Substitutions in a minibinder against Enterocin A Immunity protein

The binder covered a largely helical surface of the Enterocin A Immunity protein of Lactobacillus. At one end lay a patch of leucine, tyrosine, alanine and methionine side chains with polar residues along its edge. From there the surface ran past histidines and glutamates to a tryptophan and a phenylalanine near the target's C terminus.

The target sequence was: MLMKKKFLAILNYLLDEDETVTAPERKYLLKAKNEIENDVYYPRIMNELTYVLLPLALHGKLYKNVRELYSRAMHDSHQDQEWNGISFMSF

The starting minibinder, 66 residues long, was: NNSENQSPKEKLIIKILIKIGFGLAKILRKMKEKAEKSGDDEKEDTTQDEIFWTDVAIMALQVMLS

In silico complex, binder last:
Amino acid sequence: MLMKKKFLAILNYLLDEDETVTAPERKYLLKAKNEIENDVYYPRIMNELTYVLLPLALHGKLYKNVRELYSRAMHDSHQDQEWNGISFMSF
Amino acid sequence: NNSENQSPKEKLIIKILIKIGFGLAKILRKMKEKAEKSGDDEKEDTTQDEIFWTDVAIMALQVMLS
Repeated sequence: MLMKKKFLAILNYLLDEDETVTAPERKYLLKAKNEIENDVYYPRIMNELTYVLLPLALHGKLYKNVRELYSRAMHDSHQDQEWNGISFMSF
Repeated sequence: NNSENQSPKEKLIIKILIKIGFGLAKILRKMKEKAEKSGDDEKEDTTQDEIFWTDVAIMALQVMLS
């Protein structure tokens, strides 16, 4: 499964080249990058990231490029729940 | 060390909303993928915004349960 590789590539772009990322966002993104590189369980990293970014998200303070990353982190941390939700809503 | 216990009915409603939210998020991701392949950038961006707010709502509901 290559989700971790794709996510890390996006992180590196945001950290290295995207000048619009704010200091609070950069702090959390850098922590997630370090955890991925230290082989912490990937879905746990994604869940923690979405948890810590939630206050910024709720107050509309996440920059647009980070919003898309948020959605990917939610997907990568909760894939089984998305499948169960489809089954729950099936026609 | 959560702030307050919710009633059993409130917890059940929140769990149902979370399941509905996850189902919606998956449908929206499929719609975004289709828009990407068809080159419809406006629909892709609109659908991405819908995914984002759906995911924020799901996470907020999960925090309410914890």

All structures and outcomes described here were computed, and none was tested in the laboratory. In the starting model, the binder's first helix lay mainly against the target's C-terminal stretch, reaching Phe88, while its second helix covered the region from Thr50 to His78. Each mutant was made from the best design so far, called the template, and compared with it. Substitutions were carried forward only when a mutant became the new template.

M59Y was predicted to impair binding severely. Met59, on the binder's second helix, had nestled among target residues Thr50, Tyr51, Leu54 and Met74. With tyrosine there, the binder could no longer be placed reliably on the target. A rigid ring may have been too bulky for a space that accepted a flexible, unbranched chain.

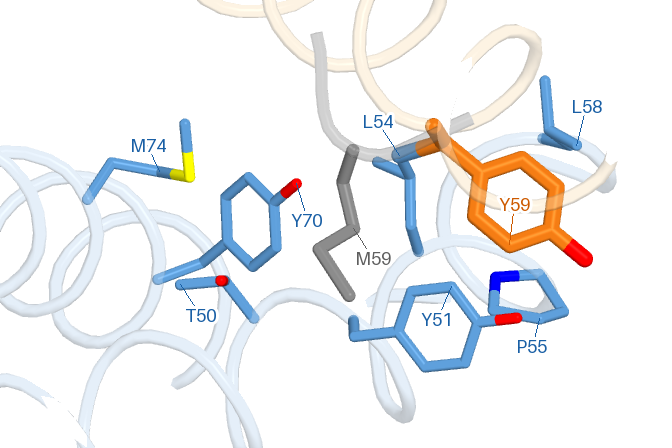
M59Y is shown near target Thr50, Tyr51, Leu54 and Met74, with the old side chain gray, the new one orange and target residues blue. Throughout, dashed lines are the polar contacts of just the one model drawn; the text goes by what most predictions agree on, which may be fewer bonds.

The mutant I16F+F22A scored below the template. On the binder's first helix, Ile16 had rested on target Phe88, and Phe22 on target His78, Gln81 and Glu82. Neither replacement held a steady contact. Binder Lys26 also left target Ile86, and binder Arg29 lost its salt bridge to target Glu82. Removing the ring at position 22 was a plausible cause, but either substitution could have contributed.

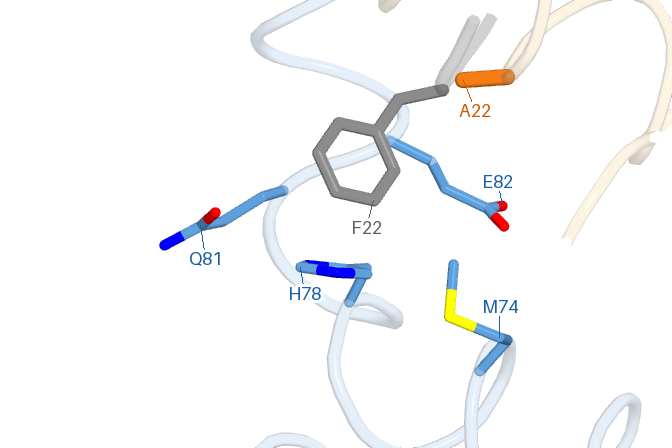
F22A is shown with target Met74, His78, Gln81 and Glu82.

F22D+D55R was expected to reduce affinity greatly, and gave no dependable bound structure. It replaced the binder's Phe22 ring with a small acid and reversed the charge of binder Asp55, which had lain against target Tyr70 and Met74 and hydrogen bonded to Ser71. Both helices were altered at once, so the damage could not be assigned to one.

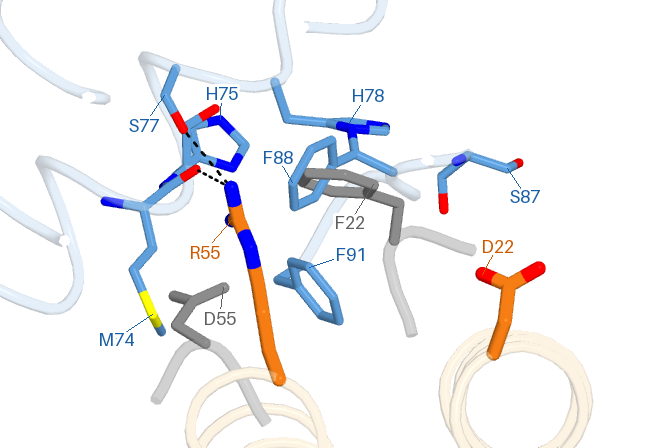
F22D+D55R is shown with target residues including Met74, His75, His78 and Phe88.

The triple mutant K32Y+D55F+M59W scored far below the template. It removed the binder lysine that had formed a salt bridge with target Glu68, and put large rings at two binder positions that both touched target Met74. Crowding was a reasonable inference, in line with M59Y, although the modelled complex was too uncertain to show it.

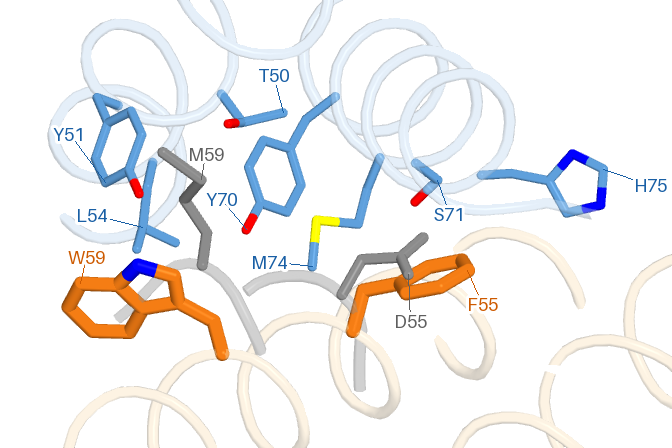
D55F and M59W are shown with target residues including Tyr51, Leu54, Tyr70 and Met74.

F52Y left predicted binding essentially unchanged. On the binder's second helix, either ring fitted against target Ala57, Leu62, Arg67 and Tyr70, and the new hydroxyl added a hydrogen bond to the Ala57 backbone. A hydroxyl must give up water to make such a bond, which may have cancelled the gain. The template kept Phe52.

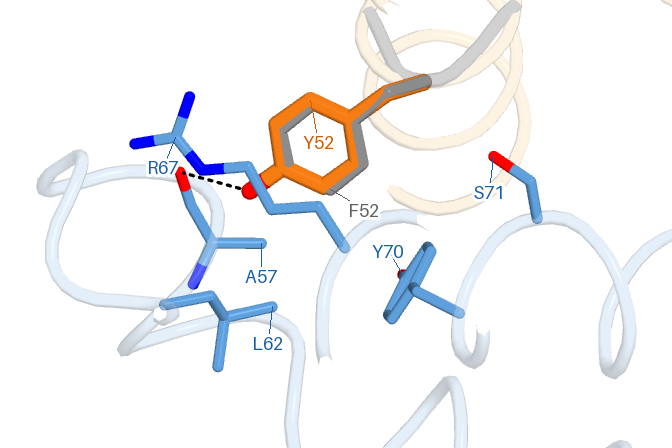
F52Y is shown with target Ala57, Leu62, Arg67, Tyr70 and Ser71.

M59K+Q62L was predicted to improve binding. Binder Lys59 preserved the methionine's packing against target Thr50, Tyr51, Leu54 and Met74, and added hydrogen bonds to Thr50 and to both the backbone and side chain of Asn47. Binder Leu62 leaned on target His78, where glutamine had made a hydrogen bond. Lysine, a slender hydrocarbon chain ending in an amino group, seemed well matched to a nonpolar site with a polar rim, though its effect was not separated from that of the leucine. This mutant became the template.

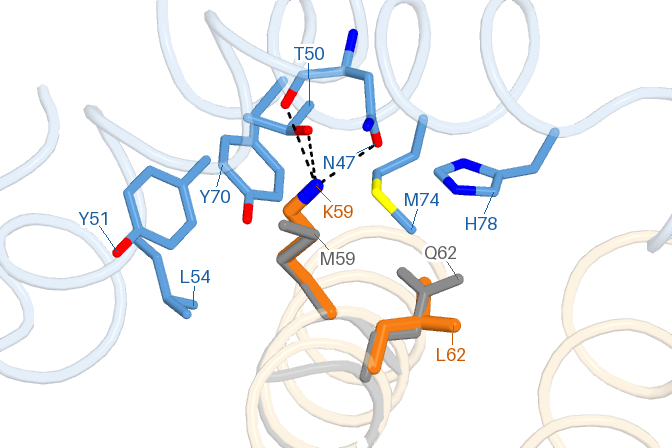
M59K+Q62L is shown with target residues including Asn47, Thr50, Met74 and His78.

K26G scored above the new template. Lys26, on the binder's first helix, had lain across target Glu82, Trp83 and Ile86, whereas glycine only grazed Glu82 and Ile86. Binder Lys19 gained contact with target Phe88, and binder Leu62 drew back from target His78. These contacts did not readily explain the gain, though removing a long side chain may have let the helix settle more comfortably. Gly26 was carried forward.

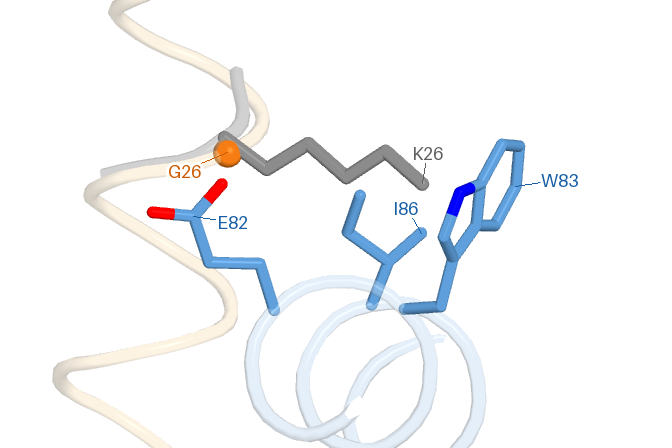
K26G is shown with target Glu82, Trp83 and Ile86.

With V56I+K59R, affinity was expected to fall. Binder Arg59 still hydrogen bonded to target Asn47 and Thr50, but lacked the lysine's contact with Met74. Binder Ile56 kept target Ala57 while exchanging Leu58 for Leu54 and Tyr70. Elsewhere, binder Phe52 lost target Ala57 and binder Phe22 gained target Met74. The two larger side chains may have disturbed the seating of the second helix.

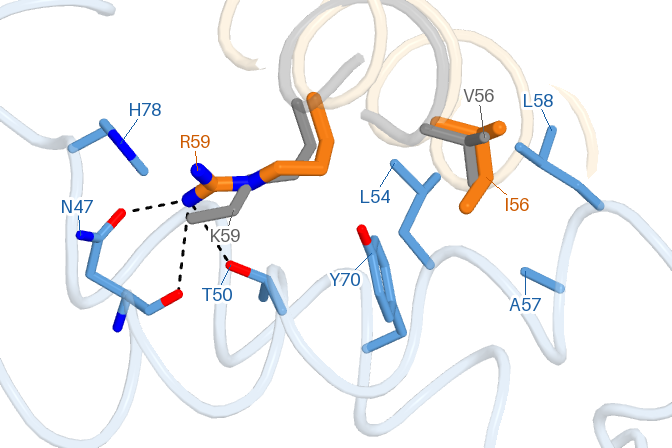
V56I+K59R is shown with target residues including Asn47, Thr50, Leu54, Ala57 and Tyr70.

I20L+F22N was predicted to impair binding. Binder Leu20 did not keep the isoleucine's contact with target Phe88, and Asn22 merely brushed target His78. Binder Ile16 also left target Phe88, the salt bridge from binder Arg29 broke, and binder Asp55 left target Tyr70. New contacts with target Phe91 and Asn47 apparently did not compensate. As with I16F+F22A, loss of the ring came with a second substitution, so the cause remained shared or unknown.

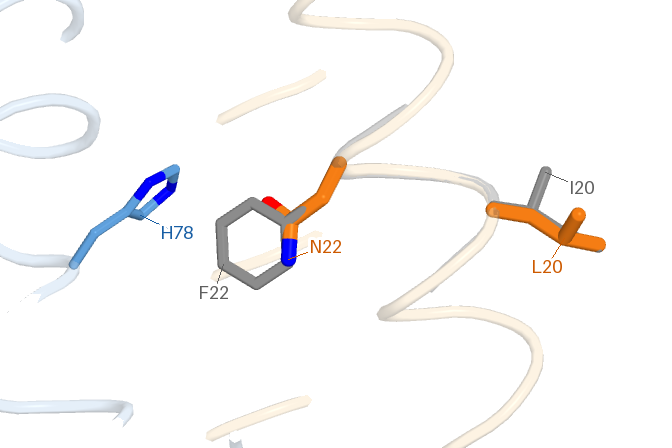
I20L+F22N is shown with target His78, the old binder laid onto the new pose.

L17I+K19R+R29H was expected to enhance affinity. All three substitutions lay on the binder's first helix. Arg19 stayed against target Phe88 and added a hydrogen bond to target Asn84, a pairing suited to arginine, whose flat guanidinium group can lie on a ring while donating hydrogen bonds. His29 kept contact with target His75 but gave up the salt bridge to Glu82 and a hydrogen bond to the Ser71 backbone. Position 17 had no lasting contact before or after, and binder Lys30 newly reached target Trp83. The three substitutions entered the template together, their individual shares unresolved.

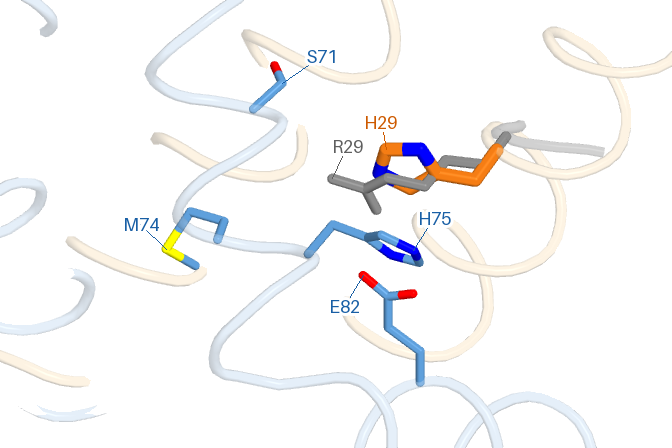
R29H is shown with target Ser71, Met74, His75 and Glu82.

R19V scored far below this template. Valine still touched target Phe88 and also reached Met89, but could not hydrogen bond to Asn84. Despite some new contacts elsewhere, binder Ile20, Lys30 and Asp55 parted from target Phe88, Trp83 and Tyr70, respectively. This single substitution suggested that nonpolar contact alone was insufficient at position 19, and that arginine's reach and polar tip helped to position the helix.

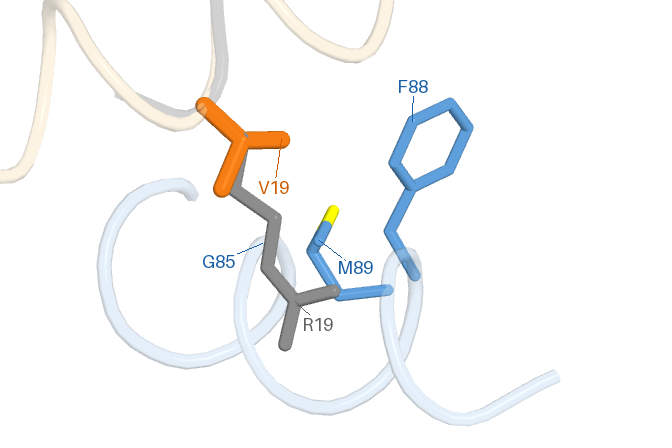
R19V is shown with target Gly85, Phe88 and Met89, the old binder superimposed on the new pose.

For F22K, the prediction was a large loss of affinity. Binder Lys22 abandoned the ring's site on target His78, Gln81 and Glu82 and lay against Trp83 instead. Binder Arg19 and Ile20 both lost their packing on target Phe88, and binder Lys30 lost Trp83. A positive charge near a glutamate might have looked attractive, but this polar stretch appeared to prefer a broad, flat ring. Here the effect could be traced to position 22 alone.

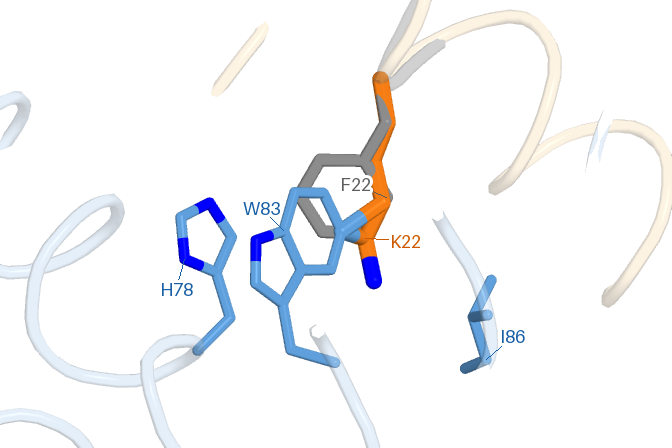
F22K is shown with target His78, Trp83 and Ile86, the old binder laid onto the new pose.

A25N was predicted to impair binding greatly. Ala25, on the binder's first helix, had made only glancing contact with target Glu82, and asparagine made no consistent contact at all. So small a difference did not account for the result. Asparagine is larger than alanine and less favorable in a helix, and either property might have mattered.

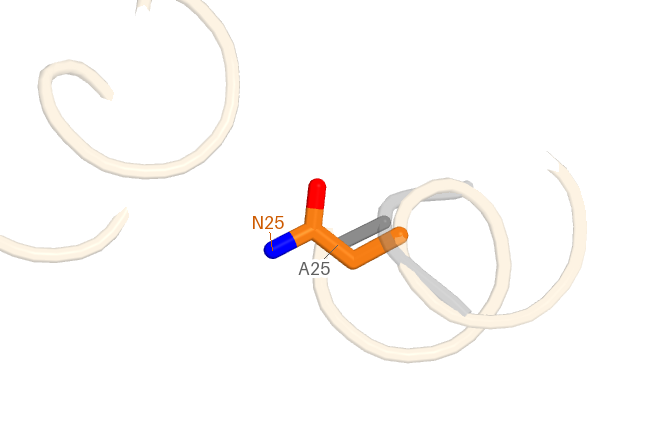
A25N is shown with the old binder laid onto the new pose and no target residue near enough to draw.

The mutant I27L+L62G+V63Y scored far below the template. Binder Leu27 lost the isoleucine's contact with target Met89, Gly62 lost a marginal one with target His78, and Tyr63 met target Tyr51 as valine had. Binder Val56 and Lys59 gained contacts with target Tyr70 and Asn47, respectively. The lost packing, or a second helix made less stable by glycine, could have been responsible, but the three effects were not separable.

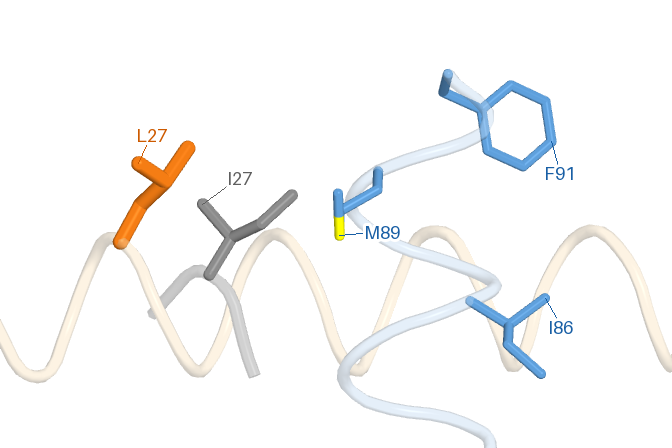
I27L is shown with target Ile86, Met89 and Phe91.

F22S+V56L was expected to reduce affinity sharply, and no trustworthy arrangement of the complex emerged. Serine removed the binder's ring from target His78, Gln81 and Glu82, while leucine enlarged a side chain that had fitted against target Ala57 and Leu58. The result agreed with the other replacements of Phe22, although a cost at position 56 could not be excluded.

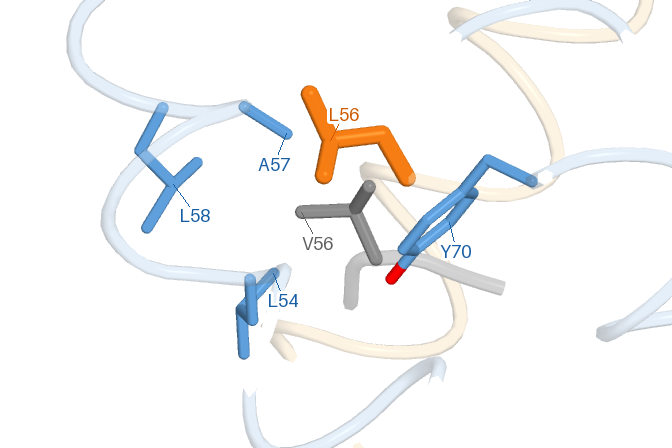
V56L is shown with target Leu54, Ala57, Leu58 and Tyr70.

I16N+K59R scored far below the template, and the binder's position on the target became uncertain. Asparagine put a polar amide where binder Ile16 had met target Phe88. Arginine brought a broader tip to the site that binder Lys59 had occupied between target Asn47 and Met74. Both mutants containing Arg59 fared poorly, but neither tested it alone.

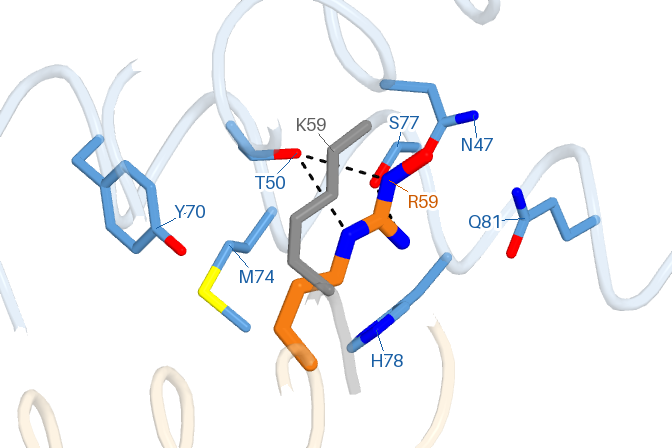
K59R is shown with target residues including Asn47, Thr50, Tyr70 and Met74.

The best design overall therefore carried L17I+K19R+K26G+R29H+M59K+Q62L. It scored far above the starting design, and its interface was predicted with confidence.

Its sequence was: NNSENQSPKEKLIIKIIIRIGFGLAGILHKMKEKAEKSGDDEKEDTTQDEIFWTDVAIKALLVMLS

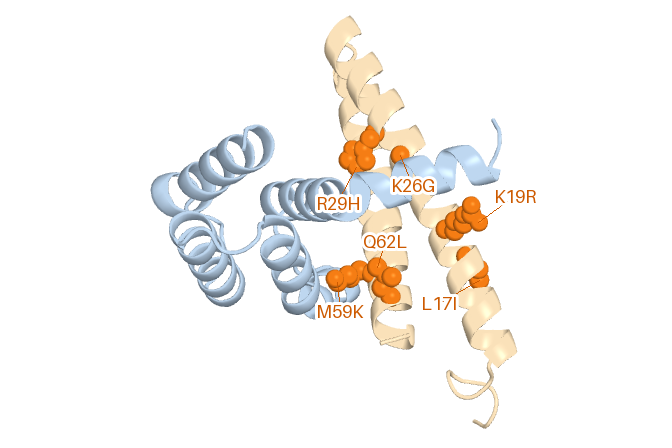
The whole final complex is shown with the target pale blue, the binder pale orange and side chains that differ from the start as orange spheres.

On the binder's first helix, the predictions favored phenylalanine at position 22, against target His78, Gln81 and Glu82, and a long hydrogen bond donor, arginine, at position 19, spanning target Asn84 and Phe88. Single substitutions supported both choices, as they did small residues at positions 25 and 26, alanine and glycine respectively. Less direct evidence favored isoleucines at positions 16, 20 and 27 to cover target Phe88 and Met89. Binder Lys32 retained its salt bridge to target Glu68, whereas the one from position 29 to target Glu82 appeared dispensable.

On the second helix, the predictions favored a slender chain with a polar tip at position 59, where lysine, introduced together with binder Leu62, packed against target Tyr51, Leu54 and Met74 and hydrogen bonded to Asn47 and Thr50. Position 52 accepted phenylalanine or tyrosine, and the compact Asp55 and Val56 remained, having been varied only in combinations. The changes to avoid, by these predictions, were a bulky ring at position 59, loss of the ring at 22, a short nonpolar residue at 19 and asparagine at 25.